User: The target is a non-specific serine/threonine protein kinase from Handroanthus impetiginosus, possibly just one domain of it.

Target sequence: MAPEYGSEGLVSTKCDIYSFGIMLMETFTRKRPTDDLFTAELSLRGGIYDTYPHSLSHVLDATLLNPDKDSFDKNVECISLIMKLALNCSSDLPGERTNMKDAWAALQKIRNQFFPHL

Starting minibinder: SEAEEAARRAAKFRETLLAIKKSRSKYREKIEEVLEGDPDSDEKIVELIDILIEFFEELMEILKKAAKENGYSVVFSFRKKRRQ

A model of the two together, with the target as the first chain:
Amino acid sequence: MAPEYGSEGLVSTKCDIYSFGIMLMETFTRKRPTDDLFTAELSLRGGIYDTYPHSLSHVLDATLLNPDKDSFDKNVECISLIMKLALNCSSDLPGERTNMKDAWAALQKIRNQFFPHL
Amino acid sequence: SEAEEAARRAAKFRETLLAIKKSRSKYREKIEEVLEGDPDSDEKIVELIDILIEFFEELMEILKKAAKENGYSVVFSFRKKRRQ
């Protein structure tokens, strides 16, 4: 980010989409920020990457998943799609990251798919 | 001079990063409030999604403003444009 901007005066949106991807992960795992930002972010993404998709519920915020509710499978599926989006936003290779408009549209699509009447 | 212009652009870039950081902090607080609410609410997930959509829209606005001020175009696909 800094070298690209400082050398040519370009604004890089790839760094901002990365931050959004991390925020999606923080939201649904309820991981707390730490002073060691790089270590915390790498551990968080790594945890999601390693458990996606079959073991993902092991790292998600338990208060978002109630196995006694009829909506449990729907909610797990919804959050799984959001975590896939988060992984695509936070790829180590900036060129492979989802762009901002596609990420916005994907989140809108997930919202409409799972909560069409709200 | 080009050196002075580059310094001015770097200062505006730092202002953009601060605006993004402030926006992120604001929406983290909103998310925390939802997460601390009723654990049995079926509305938590959609409320979180709506907050994240709002944050994303605010990010796009911050980036559009920064691109205008630095003479770059921002497409909603957010691909970089050559500087002129």
């Amino acid at each position: 980010m800094a070298p690209e901007y400082g050398s040519e005066g370009l604004v890089s949106t790839k760094c901002d989409i990365y931050s959004f991807g991390i925020m999606l992960m923080e939201t649904f795992t309820r991981k707390r920020p730490t002073d060691d930002l790089f270590t915390a972010e790498l551990s968080l993404r790594g945890g999601i990457y390693d458990t996606y998709p079959h073991s993902l519920s092991h790292v998600l915020d338990a208060t978002l998943l109630n196995p006694d509710k009829d909506s449990f499978d729907k909610n797990v599926e919804c959050i799984s799609l959001i975590m896939k989006l988060a992984l695509n936003c936070s790829s180590d290779l900036p060129g492979e990251r989802t762009n901002m408009k596609d990420a916005w549209a994907a989140l809108q699509k997930i919202r409409n798919q799972f909560f069409p009447h709200l | 001079s080009e050196a002075e212009e580059a310094a001015r652009r770097a200062a505006k870039f730092r202002e953009t990063l601060l605006a993004i950081k402030k926006s992120r902090s604001k929406y983290r607080e909103k998310i925390e409030e939802v997460l601390e609410g009723d654990p049995d609410s079926d509305e938590k997930i959609v409320e979180l999604i709506d907050i994240l959509i709002e944050f994303f829209e605010e990010l796009m606005e911050i980036l559009k403003k920064a691109a205008k001020e630095n003479g770059y175009s921002v497409v909603f696909s957010f691909r970089k444009k050559r500087r002129q």

Advisor: All structures and outcomes discussed here are predictions from a structural model, plausible but unmeasured.

User: As a first step, do the binder swaps I45V and K81I make the association less stable?

Advisor: No, predicted stability is about the same. In the binder's second helix, I45 rests against the target's N75, I79 and F115. The smaller valine keeps F115 and meets L64 instead of the others, perhaps an even trade. Loop residue 81 goes from no lasting contact to grazing the target's G9. The starting design remains the current lead.

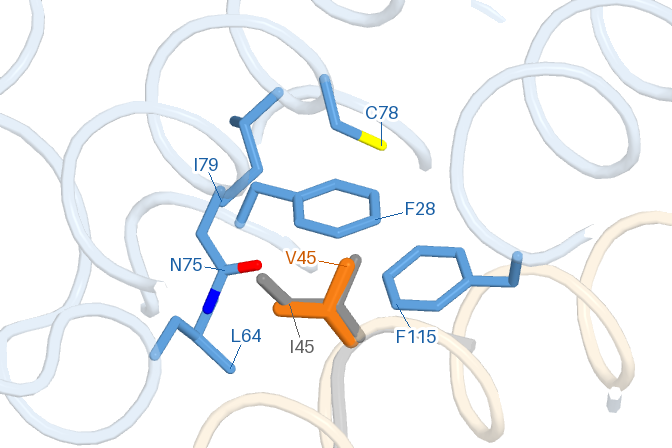
I45V near target L64, N75, I79 and F115, with the old side chain gray, the new one orange and target residues blue. In every panel, a dashed line is a polar contact in that particular model; the discussion ignores those that don't recur across predictions.

User: Is binding preserved with S41P?

Advisor: Yes, it is predicted to be essentially preserved. Near the start of the second helix, where proline often fits, S41 only brushes the target's K69. Proline leans on the target's L64, but this brings no clear gain and is not kept.

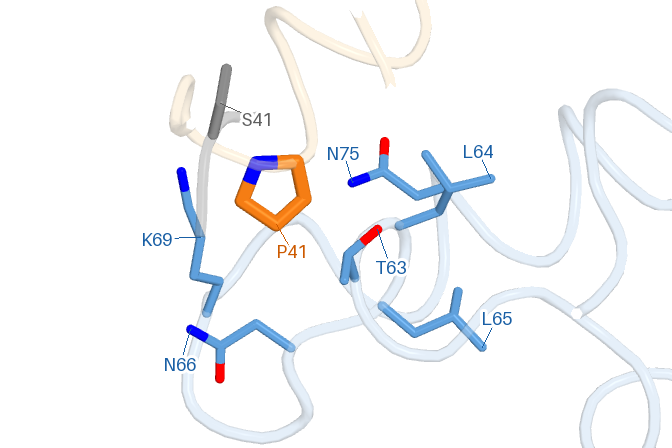
S41P near target L64 and K69, with the old binder overlaid on the new pose.

User: Does S77H strengthen binding?

Advisor: No, modelled binding stays about the same. S77, in the binder's tail, has a backbone-mediated hydrogen bond with the target's N99. Histidine loses it and just skims the target's R97, suggesting the bond matters little. Serine stays.

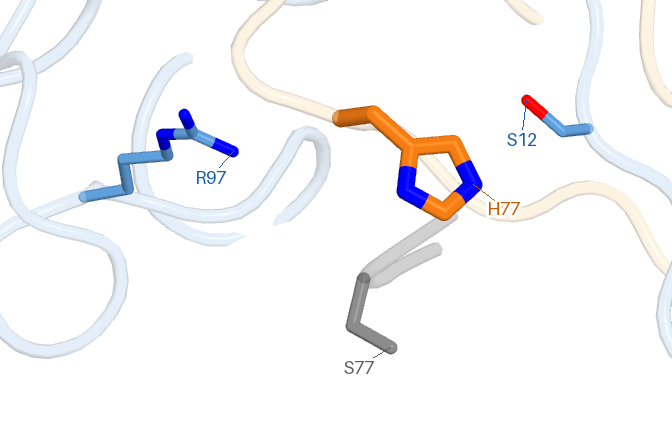
S77H near target S12 and R97, with the old binder overlaid on the new pose.

User: Do Y72A and K81R destabilize the complex?

Advisor: No, computed stability hardly moves. The tail's Y72 lies against the target's G9, and alanine gives that up, while neither lysine nor arginine at 81 holds the target. The ring seems dispensable, but the current lead stands.

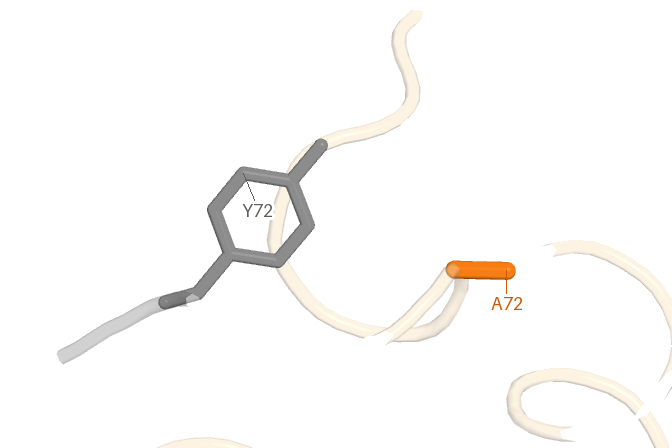
Y72A, with the old binder overlaid on the new pose and no target residue close enough to draw.

User: Does binding survive S77Y with F78W?

Advisor: Yes, it is expected to be essentially unchanged. Tyrosine loses the bond to the target's N99, and the pose shifts, with the ring at 78 moving from the target's K101 to C15. Larger aromatics in the tail offer no evident advantage, and neither is kept.

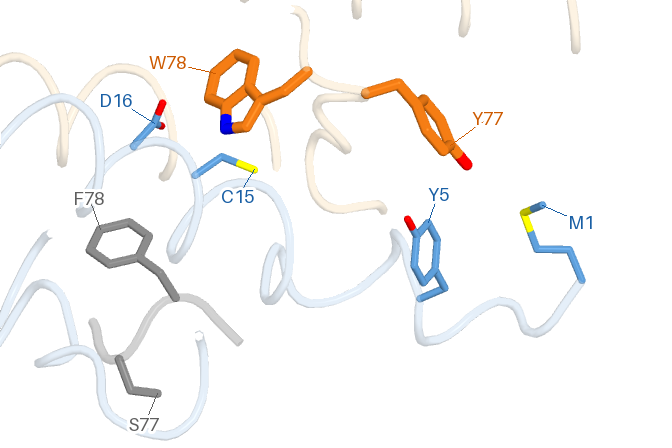
S77Y and F78W near target Y5, C15 and D16, with the old binder overlaid on the new pose.

User: Does L63H strengthen binding?

Advisor: Yes, it strengthens predicted binding. L63, late in the second helix, sits against the target's T13 and D16. Histidine keeps T13, reaches M100 and hydrogen-bonds to D16, probably suiting that carboxylate better than a nonpolar leucine can. The pose also shifts, adding contact between the binder's L52 and the target's F20 and M23, so the benefit may not all be local. This variant becomes the current lead.

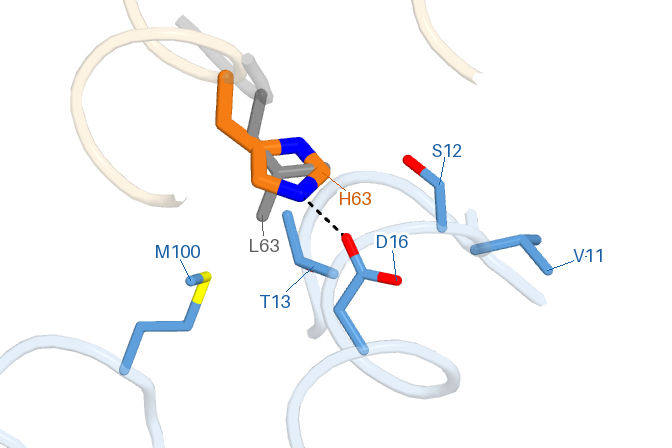
L63H beside target T13, D16 and M100.

User: Do V46K and F78A make the association less stable?

Advisor: No, modelled stability is similar. V46, in the second helix, touches the target's F115. Lysine retains that and reaches L118, but brings its positive charge near the target's R111, which may offset the gain. Position 78 has no stable contact before or after. Neither swap carries forward.

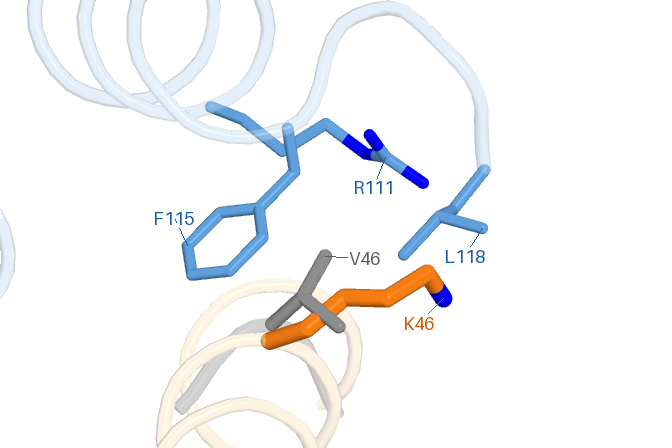
V46K beside target R111, F115 and L118.

User: Is binding preserved with R28K and F78G?

Advisor: Yes, essentially, according to the prediction. In the first helix, R28 forms a salt bridge with the target's E26. Lysine keeps it and adds contact with the target's M23, so either positive side chain seems to serve. Glycine at 78 merely brushes the target's N99. The current lead is unchanged.

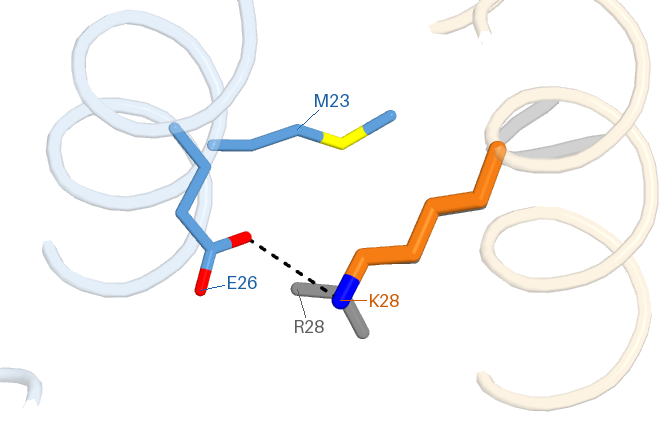
R28K beside target M23 and E26.

User: Do L52V and F56W strengthen binding?

Advisor: No, predicted binding gets weaker. Both sit midway along the second helix, facing a hydrophobic surface. L52 contacts the target's F20, M23, L24 and F28, while the shorter valine reaches only F20 and L24. F56 nestles among the target's I17, F20, M100, A103 and W104; tryptophan loses A103, meets D16 and hydrogen-bonds to the M100 backbone. Valine may underfill its space, or tryptophan may crowd its own, but the pair cannot be separated here. Both are dropped.

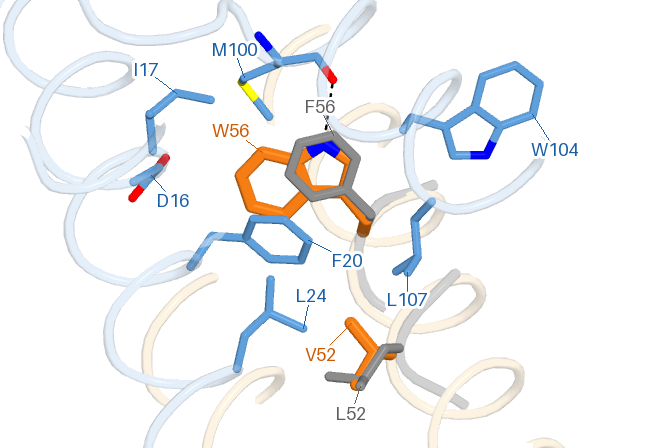
L52V and F56W among target I17, F20, L24, M100 and W104.

User: Do L17R and L35Y make the association less stable?

Advisor: No, it is predicted to become more stable. Both are in the first helix. L17 has no lasting target contact, whereas arginine forms a salt bridge with the target's D16. L35 touches the target's R30 and L64; tyrosine keeps both, adds D61 and hydrogen-bonds to the T27 backbone. Nearby, the binder's D40 gains a salt bridge with the target's K69. Matching polar partners while retaining packing plausibly explains the gain, though neither swap can take sole credit. Both join H63 in the current lead.

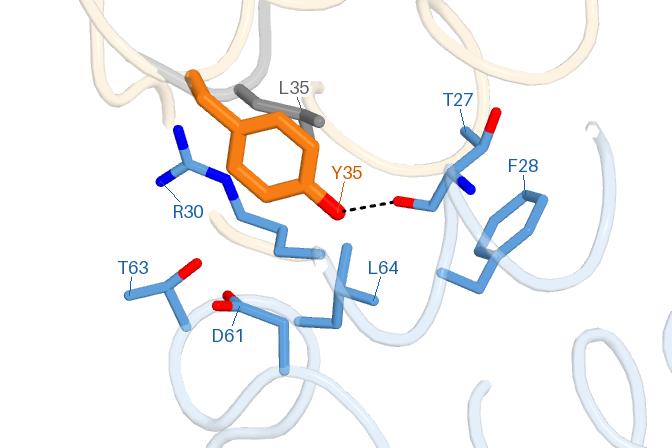
L35Y beside target T27, R30, D61 and L64.

User: Is binding retained with K30L and Y72D?

Advisor: Yes, computed binding is much the same. Position 30, in the first helix, engages the target with neither side chain. Y72 grazes the target's L10 and V11, and aspartate grazes Y5 and G6 instead. Such light contacts probably count for little, and neither swap is kept.

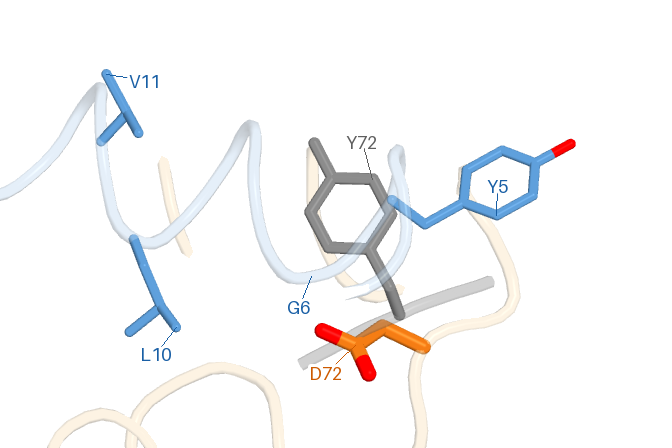
Y72D near target Y5, G6, L10 and V11.

User: Does K81L strengthen binding?

Advisor: No, predicted binding stays level. Neither lysine nor leucine settles on the target from this tail position, so the added hydrophobicity apparently finds no partner. Lysine stays.

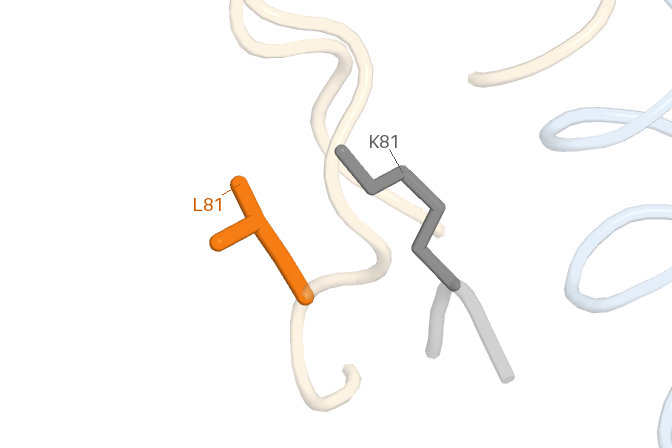
K81L, with the old binder overlaid on the new pose and no target residue close enough to draw.

User: Do V46A and Y72D destabilize the complex?

Advisor: No, expected stability is about the same. Alanine keeps valine's contact with the target's F115 and adds L118, while position 72 loses its faint touch on the target's L10 and V11. The current lead holds.

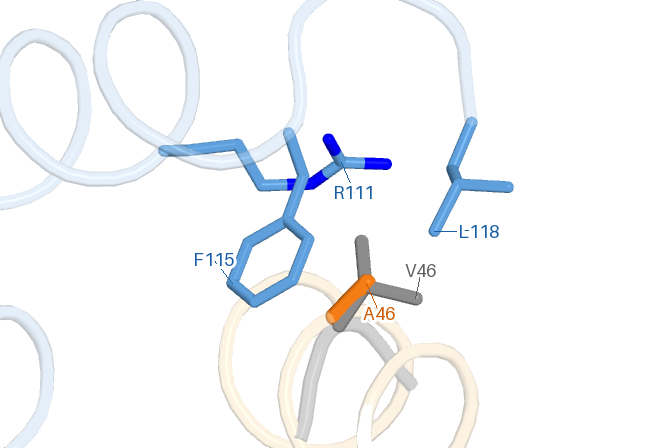
V46A beside target R111, F115 and L118.

User: Is binding preserved with F55H and F56A?

Advisor: Yes, it is essentially preserved in the model. Histidine at 55, in the second helix, keeps phenylalanine's contacts with the target's F20 and M23. Alanine at 56 retains the target's F20 and W104 but loses I17, M100 and A103. The binder's I20 and M60 gain contacts with the target's D16 and K101, respectively, yet the contacts don't fully explain why losing so much packing costs so little. Neither swap is kept.

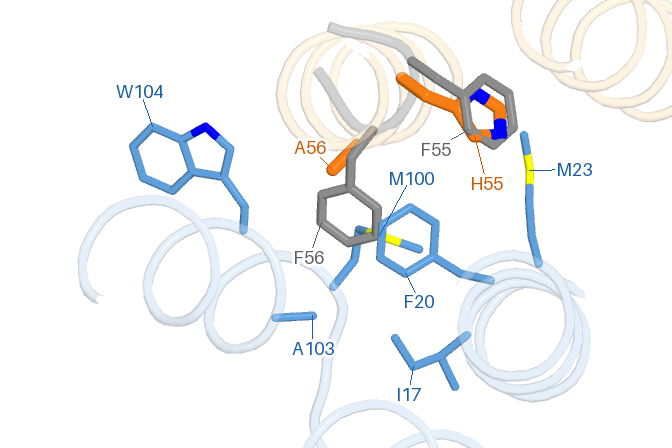
F55H and F56A among target F20, M23, M100 and W104.

User: Does V46A alone strengthen binding?

Advisor: No, predicted binding stays about the same. Alanine again touches the target's F115 and L118, where valine meets only F115. With lysine also tolerated, this position appears undemanding. Valine remains.

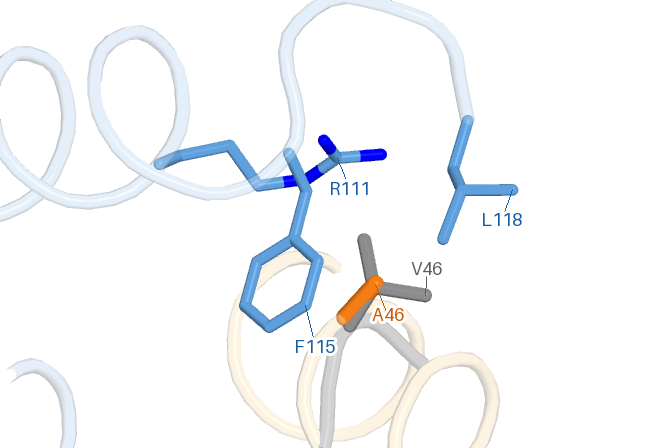
V46A near target F115 and L118.

User: Do F56A and V75P make the association less stable?

Advisor: No, computed stability is about the same. Alanine again keeps only the target's F20 and W104, while proline gives the previously unengaged tail position 75 a contact with the target's T13. The ring at 56 thus looks less essential than its contacts suggest, though its removal is never tested alone. The current lead stays.

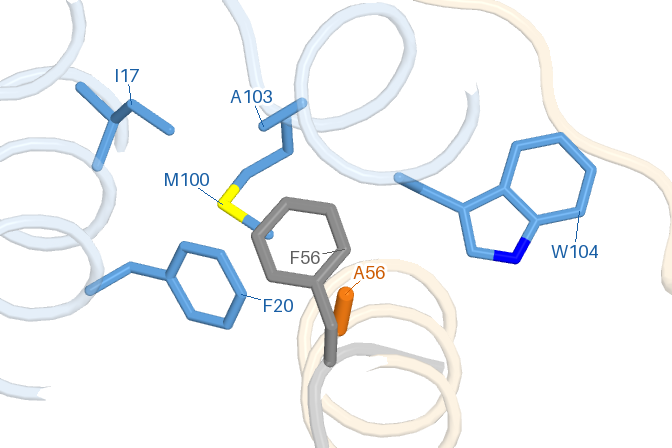
F56A among target I17, F20, M100, A103 and W104.

User: Which design is best overall, and what does this target want?

Advisor: The best carries L17R, L35Y and L63H. It is predicted to bind far better than the starting design, with a confidently modelled interface.

Final sequence: SEAEEAARRAAKFRETRLAIKKSRSKYREKIEEVYEGDPDSDEKIVELIDILIEFFEELMEIHKKAAKENGYSVVFSFRKKRRQ

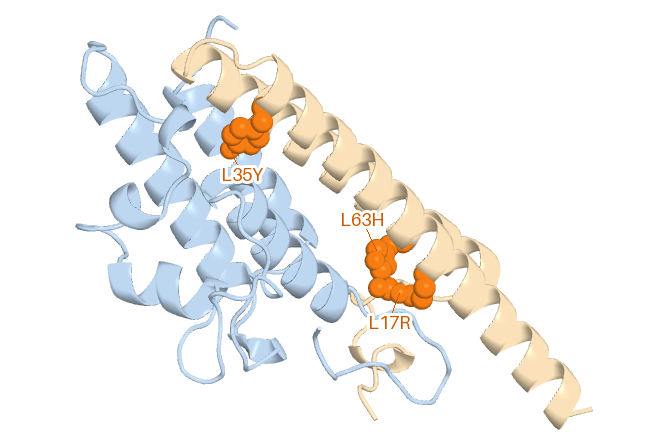
The whole final complex, with the target pale blue, the binder pale orange and side chains that differ from the start as orange spheres.

The predictions favor a hydrophobic face on the binder's second helix. Its I45, L48, I49, L52, I53, F55, F56 and M60 cover a target surface including F20, M23, L24, F28, W104, L107 and F115. Several of these binder positions are untested, and 45, 55 and 56 tolerate smaller side chains in the combinations tried.

Around that face, the modelled gains come with polar partners: histidine at binder position 63 for the target's D16 and, as a pair, arginine at 17 for the same aspartate and tyrosine at 35 for the target's T27 backbone. The favored design also keeps a positive residue at 28 for the target's E26, and acidic residues at 32 for the target's R30, at 40 and 42 for its K69, and at 50 for its R111.

The combination to avoid is valine at 52 with tryptophan at 56, which weakens predicted binding. The swaps tried at 30, 41, 46 and throughout the tail offer no clear predicted benefit.